A phenylalanine sits at the end of an exposed β-strand on the acyl-CoA thioester hydrolase YbgC from Planctomycetota, close to a histidine on a neighboring helix. That strand and helix were the site for a 64-residue minibinder. Every structure and outcome here is a computational prediction, and none came from an assay.

Target sequence: MLTGEIQIRVRYAETDRMGLLHHANYLVYFEQARTELLRGRHASYKELEDQGYFLVVAKAEVKFKNPAHYDDVLTIRTTVTRTSAVRLEHKYEVFRDGVLITEGATTLACVGRDGKLREMPQWLSETK

Starting binder: MIRLADSDQILSISGRRVGDEIIVSIRYEDEDGDEHEQSEAFPGDQDFEAVMRSVDRRYKSFRN

Co-folded model of the target and the binder:
């Protein structure tokens, strides 16, 4: 299975008045993580879009175990969990000091410029 | 419309596209330890992540 890690430091603007990371900001972190995972394969979502392949979020879930705080350094482990001709699924594991604090999953659907489902390039749909 | 009490603890936030809508759901635990789920629909032409953040920002994420 394709997997990778990035580190993100929680910024003040991403937190509430008590310094706790707003839950839905994890979605931004997940986008960054899956983008870097693809970049590690020397590819980008921008290049796919230029070729007429748009990977849009069709489903997302974030499960919270422990809060994250301003200035925490989070390791986000991203794994491609499933691929098909038109869908790309990832899971995300968020660690602080080696402790799993948050889990997530996304399903991306590939669409064309007209918004209708379109098969991804084979190199992407066959990602293991 | 999703409405949580200050004592509720958010367990998960999810979103999915259904037709031309985005359905956001929050699973939460009340002060008695019972789990519940509430959902809300948004127009599908909005940004998916922004919609989920807008729901999250209604509730200070505060205690979990």
């Amino acid at each position: 299975m394709l997997t990778g890690e990035i580190q993100i430091r929680v910024r003040y603007a991403e937190t509430d008045r008590m310094g706790l990371l707003h839950h839905a900001n994890y979605l931004v972190y997940f986008e960054q993580a899956r983008t870097e995972l693809l970049r590690g394969r020397h590819a980008s979502y921008k290049e796919l879009e230029d070729q007429g392949y748009f990977l849009v979020v069709a489903k997302a879930e974030v499960k919270f175990k422990n809060p994250a705080h301003y200035d925490d350094v989070l390791t986000i482990r991203t794994t491609v969990t499933r691929t098909s001709a038109v869908r790309l699924e990832h899971k995300y594991e968020v660690f602080r000091d080696g402790v799993l604090i948050t889990e997530g999953a996304t399903t991306l659907a590939c669409v064309g410029r007209d918004g209708k489902l379109r098969e991804m390039p084979q190199w992407l749909s066959e990602t293991k | 419309m999703i409405r949580l009490a200050d004592s509720d603890q958010i367990l998960s936030i999810s979103g999915r596209r259904v037709g031309d809508e985005i359905i956001v759901s929050i699973r939460y635990e009340d002060e008695d330890g019972d789990e519940h789920e509430q959902s809300e629909a948004f127009p599908g032409d909005q940004d998916f992540e922004a919609v989920m953040r807008s729901v999250d920002r209604r509730y200070k994420s505060f205690r979990n």

In the starting model, the binder's first strand ran alongside target residues V57 to F64, joined by backbone hydrogen bonds. Its helix lay against target H23, A24 and L27. Each mutant was made from the best design so far, the baseline, and compared with it.

The first mutant, M52->L, changed a helix methionine that rested against target L27 and A60. If tested, it should come out level with the baseline. The leucine kept L27 but no longer reached A60, suggesting that this contact mattered little. The starting design stayed in place.

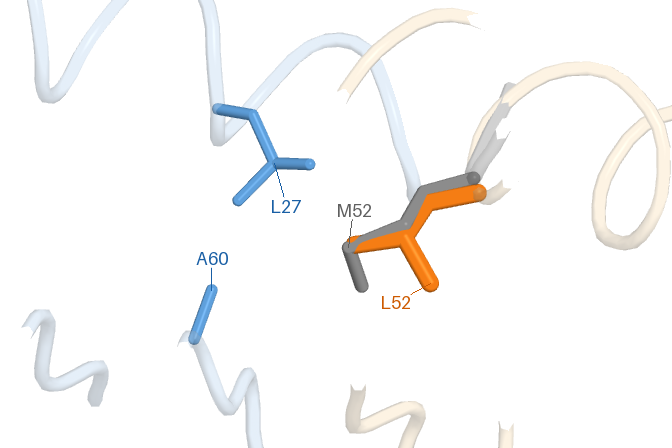
M52->L beside target L27 and A60, with the old side chain gray, the new one orange and target residues blue. These views use one predicted model apiece and draw its polar contacts as dashes; the description keeps to bonds found in a majority of the models.

L11->F altered a strand residue whose backbone hydrogen-bonded to that of target F64. Predicted engagement with the target remained steady, and the edit was not kept. The bond survived, and binder S12 added one to the backbone of target V62. Position 11 seemed to work through its main chain, which either residue could supply.

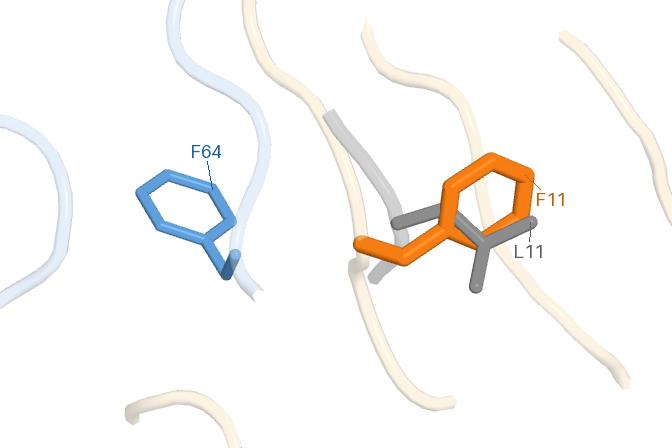
L11->F next to target F64.

S14->V/F48->L changed a strand serine that touched target E61 and a helix phenylalanine that lay across target V57, A58, K59 and A60. The computed effect on binding was favorable, and this became the baseline. V14 still touched E61, while L48 only grazed the ring's former partners. Valine's preference for β-strands may have steadied the pairing, or the smaller leucine may have eased crowding, but neither edit was tried alone.

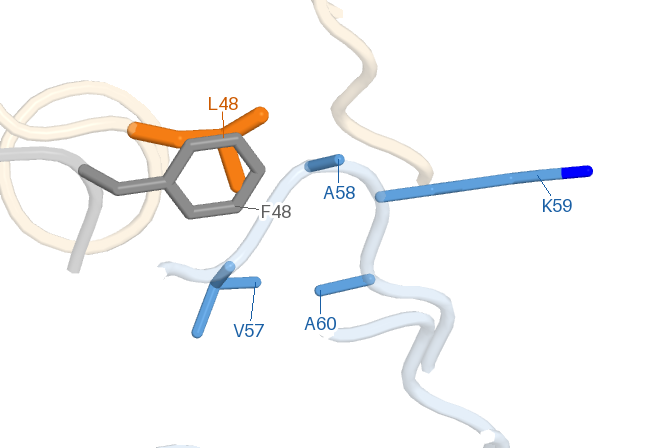
F48->L against target V57, A58, K59 and A60.

R16->V replaced a strand arginine that leaned on target K59. In a test, this mutant should finish ahead of the baseline, and it was carried forward. Valine kept the K59 contact, probably helping by removing a positive charge from beside the lysine. Elsewhere, binder I13 settled against target V62, binder R17 hydrogen-bonded to the backbone of target V57, and binder E49 formed a salt bridge with target R34. Binder D56 lost a hydrogen bond to target H23.

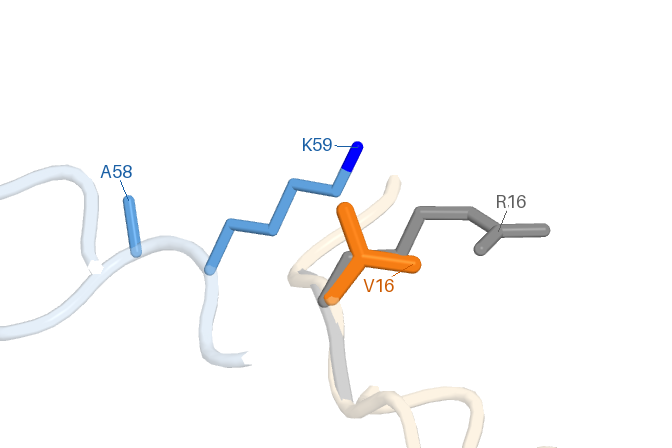
R16->V alongside target A58 and K59.

In L11->N/V14->D/E49->R, the leucine had paired with target F64 and the valine had touched target E61. The glutamate had rested on target L27 and V57, near E31 and bridged to R34. Predicted engagement faded sharply, and the baseline stood. No reliable pose emerged, so any explanation is tentative. Charge was a plausible cause, since the edits would put an aspartate beside E61 and an arginine beside R34.

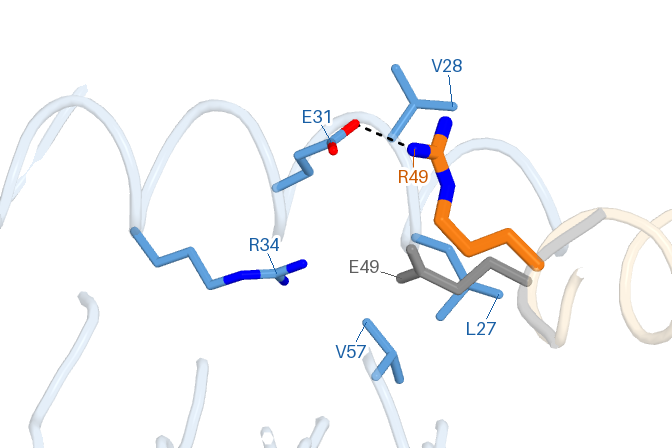
E49->R among target L27, V28, E31, R34 and V57.

I10->V/N64->R shortened a strand isoleucine that touched target H23 and F64, and replaced the binder's terminal asparagine, which had no regular partner. The modelled effect on binding was neutral, so neither edit was kept. V10 held both contacts, R64 merely brushed the target's R17, and binder I13 stopped packing against target V62. A slightly smaller hydrophobic residue apparently sufficed at position 10.

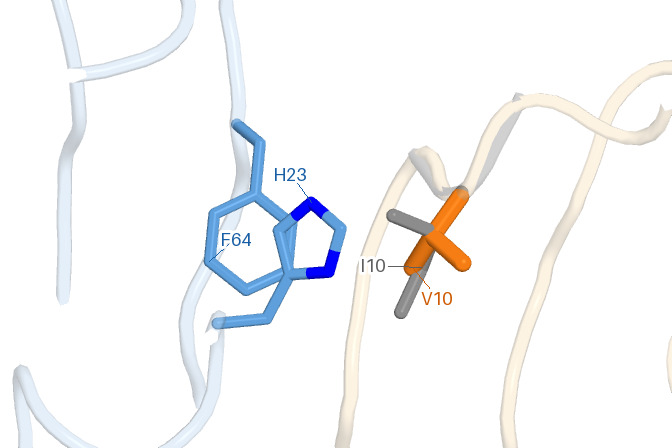
I10->V beside target H23 and F64.

I13->W enlarged a strand residue that shared a backbone hydrogen bond with target V62 and nestled against V62 and F64. If tested, it should fall far behind the baseline, and it was dropped. The binder could not be placed with confidence. Tryptophan's double ring was probably too bulky to fit there while the two strands stayed paired.

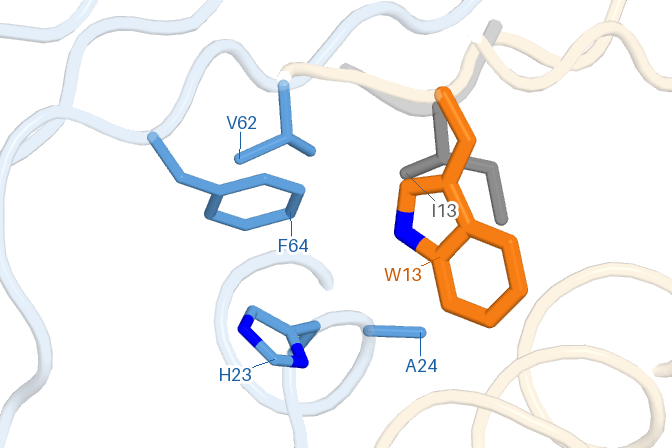
I13->W overlaid on the baseline pose, with target A24, H23, V62 and F64.

One position earlier, S12->I replaced a serine lying against target K63. Engagement was predicted to weaken greatly, so the serine stayed. There was no dependable complex to inspect. Isoleucine usually suits a strand, but a larger, branched, nonpolar group may have crowded the lysine or been a poor neighbor for its charge.

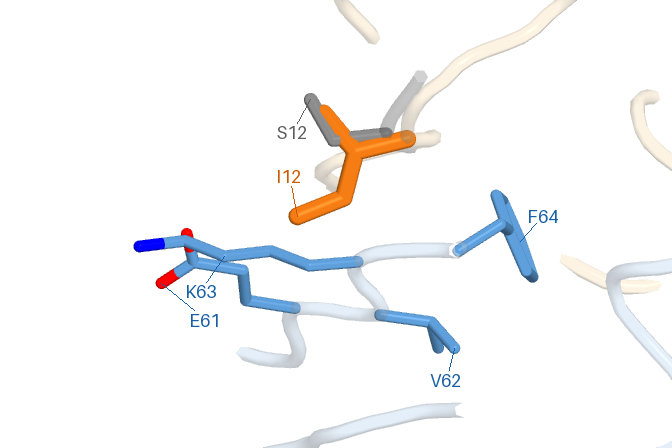
S12->I overlaid on the baseline pose, with target E61, V62, K63 and F64.

Y59->S/K60->S trimmed two residues in the loop after the binder's helix. The tyrosine had hydrogen-bonded to target H23, and the lysine had formed a salt bridge with target D16. The expected effect on binding was neutral, leaving the baseline unchanged. Neither serine found a lasting partner, and binder I13 lost its packing against target V62. Polar contacts compete with water, which may explain why these cost so little to remove.

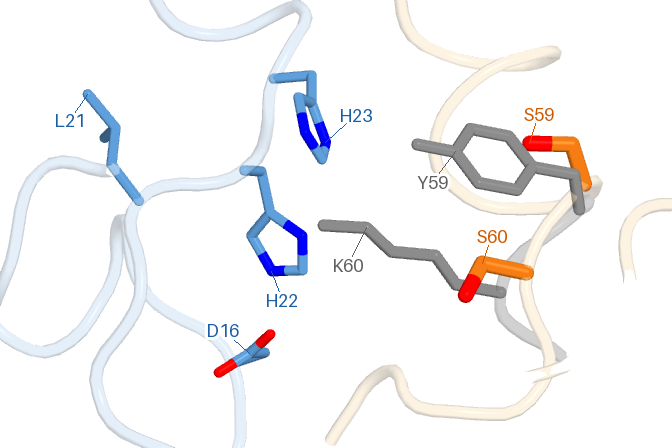
Y59->S/K60->S near target D16, L21, H22 and H23.

I10->M/E49->R/M52->Q changed the isoleucine against target H23 and F64, the glutamate bridged to target R34, and the methionine on target L27 and A60. Put to a test, it should trail the baseline by a wide margin. It gave no trustworthy pose and was set aside. Reversing the charge would break the salt bridge, and glutamine would bring a polar amide to a greasy patch that had accepted leucine, though the blame could not be divided.

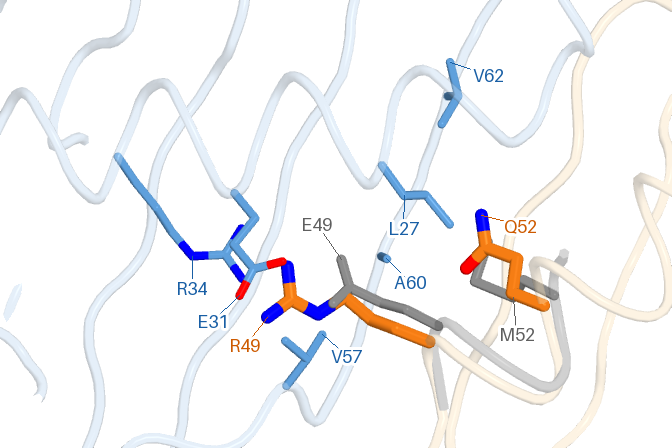
E49->R/M52->Q overlaid on the baseline pose, with target L27, E31, R34, V57, A60 and V62.

I13->N/R53->I swapped the isoleucine against target V62 and F64, along with a helix arginine that touched target A24 and V28. Computed engagement fell steeply, and both edits were discarded. The binding geometry was left uncertain. Asparagine would probably shed water beside V62 and F64 without gaining good polar partners, although the change at 53 may also have contributed.

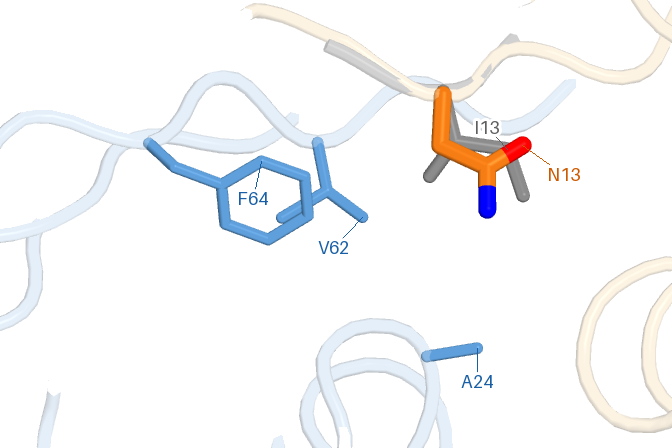
I13->N overlaid on the baseline pose, with target A24, V62 and F64.

G15->D/D56->H altered a strand glycine paired with the backbone of target A60, and a helix aspartate that touched target H23 and A24 and hydrogen-bonded to their backbone. The predicted effect on binding was severely detrimental, and the baseline held. With no convincing pose, two readings remained: position 15 may have had no room for a side chain, or histidine may have been a poor substitute for an aspartate at the start of the target's helix.

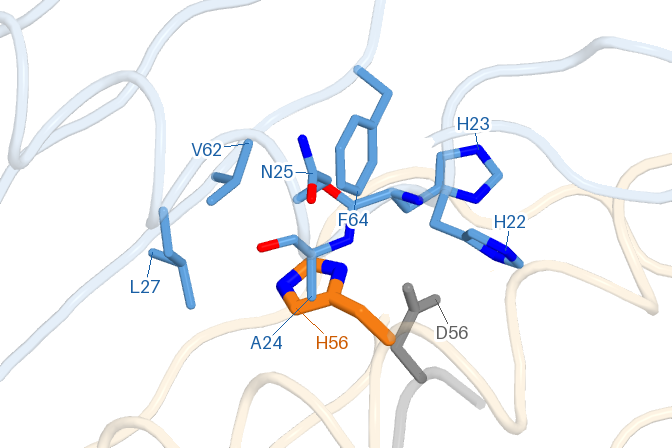
D56->H overlaid on the baseline pose, with target H22, H23, A24, N25, L27, V62 and F64.

I13->V/R57->T/K60->S shortened the isoleucine on target V62 and F64, a helix arginine on target H22, and the loop lysine bridged to target D16. If tested, it should come out behind the baseline, so it was not adopted. V13 kept its backbone bond and F64 contact but no longer packed against V62. T57 had no stable partner, S60 only skimmed H22, and binder D56 lost its bond to the backbone of target H23. Since K60->S had been tolerated earlier, the lost packing at 13 or 57 seemed the likelier cause.

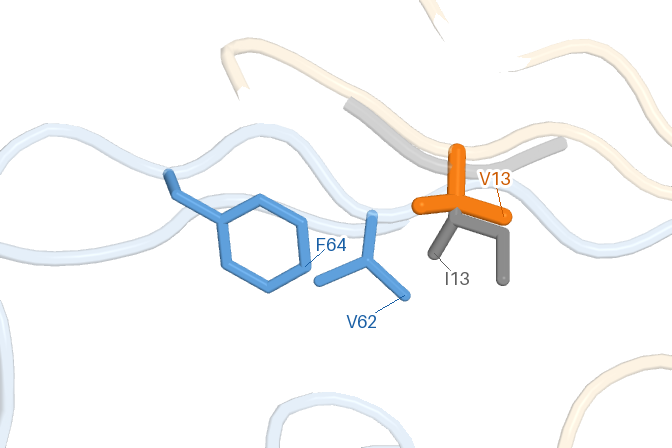
I13->V beside target V62 and F64.

I10->M/I13->E/E49->I replaced both isoleucines that touched target F64, plus the glutamate paired with target R34. Modelled engagement dropped drastically, and nothing was carried forward. No clear docking arrangement was found. A charge against hydrophobic V62 and F64 was a likely problem, perhaps compounded by the missing salt bridge.

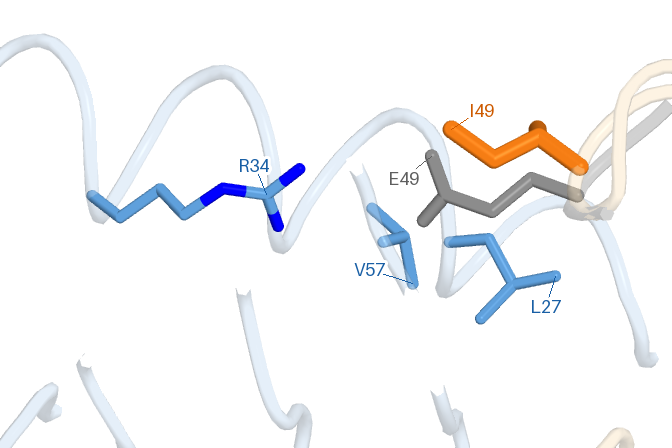
E49->I overlaid on the baseline pose, with target L27, R34 and V57.

G15->E/D56->Q revisited the glycine paired with target A60 and the aspartate bonded to target H23 and A24. The computed effect on binding was strongly unfavorable, and the baseline remained. Again the pose was unresolved. Both mutants with an acidic residue at 15 had fared badly, consistent with a tight space there, but both had also changed D56.

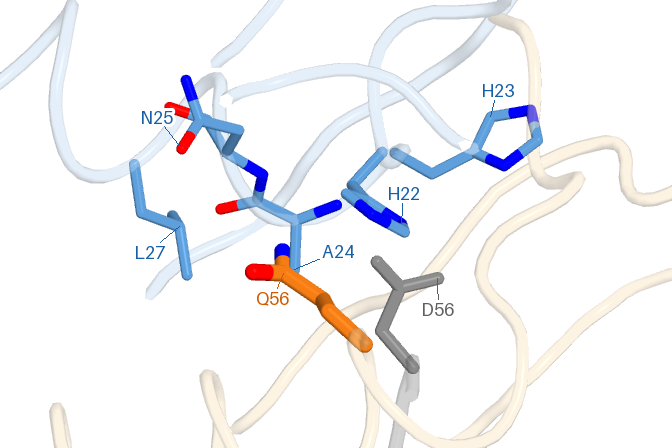
D56->Q overlaid on the baseline pose, with target H22, H23, A24, N25 and L27.

V16->E/D56->L/F62->W changed the valine on target K59, the aspartate on target H23 and A24, and a loop phenylalanine with no consistent target contact. If tested, it should come out ahead, and it became the baseline. W62 spread across target L20, H23, F64, N66 and P67. L56 gave up the aspartate's hydrogen bonds but touched target H23, A24 and F64, while E16 stayed against K59.

Nearby, binder R53 reached target L27, binder R57 reached target A24, and the backbone of binder Y59 bonded to target H22. Binder R17 lost its bond to target V57, and binder E49 left L27. A broader hydrophobic patch and an opposite charge beside K59 could both have helped, though no edit was isolated. The aspartate at 56 proved dispensable in this setting, adding suspicion to the earlier edits at G15.

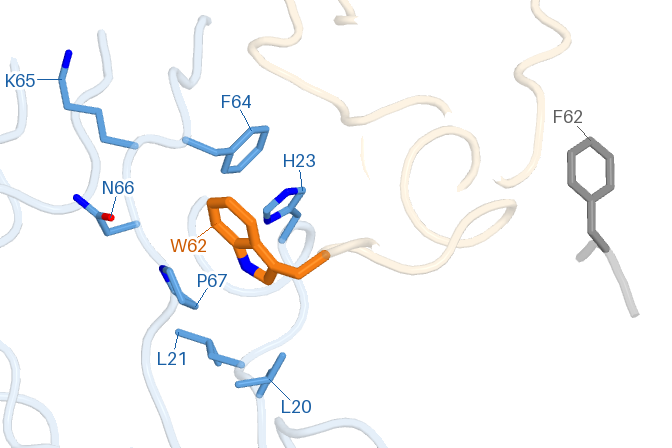
F62->W with the previous binder overlaid on the new pose, among target L20, L21, H23, F64, K65, N66 and P67.

That mutant was the overall best, with a confidently modelled interface and predicted binding far better than the start's. Relative to the starting binder, it carried S14->V/R16->E/F48->L/D56->L/F62->W.

Final binder: MIRLADSDQILSIVGERVGDEIIVSIRYEDEDGDEHEQSEAFPGDQDLEAVMRSVLRRYKSWRN

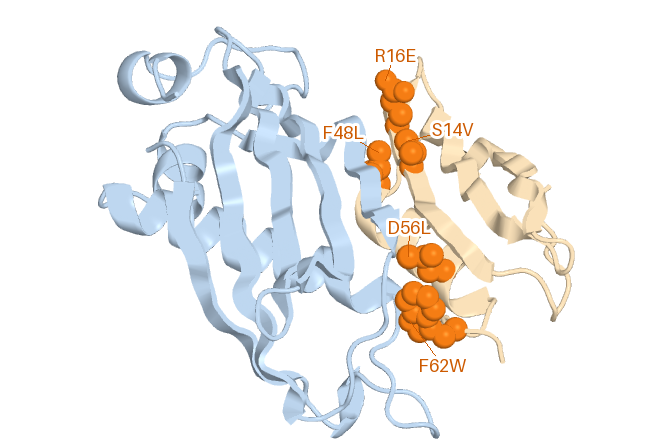
The whole final complex, with the target pale blue, the binder pale orange and side chains that differ from the start as orange spheres.

For this target, the predictions favored a binder strand paired with target A58, A60, V62 and F64 through the backbone of binder positions 17, 15, 13 and 11. Along that strand, they preferred isoleucine at 13, serine at 12 and probably glycine at 15. Position 10 accepted isoleucine or valine, and 11 accepted leucine or phenylalanine. Valine at 14 did well together with leucine at 48, and position 16, beside target K59, was better off neutral or acidic than as arginine.

Beyond the strand, the predictions favored glutamate at 49 facing target R34, methionine or leucine at 52 on target L27, and leucine at 56 together with tryptophan at 62 around target H23 and F64. The polar side-chain contacts at 59 and 60 appeared optional. The clearest things to avoid were a bulky ring at 13 and a branched hydrophobic residue at 12. Judging from combined edits, the predictions also discouraged polar or charged residues at 13, acids at 14 or 15, and giving up the glutamate at 49.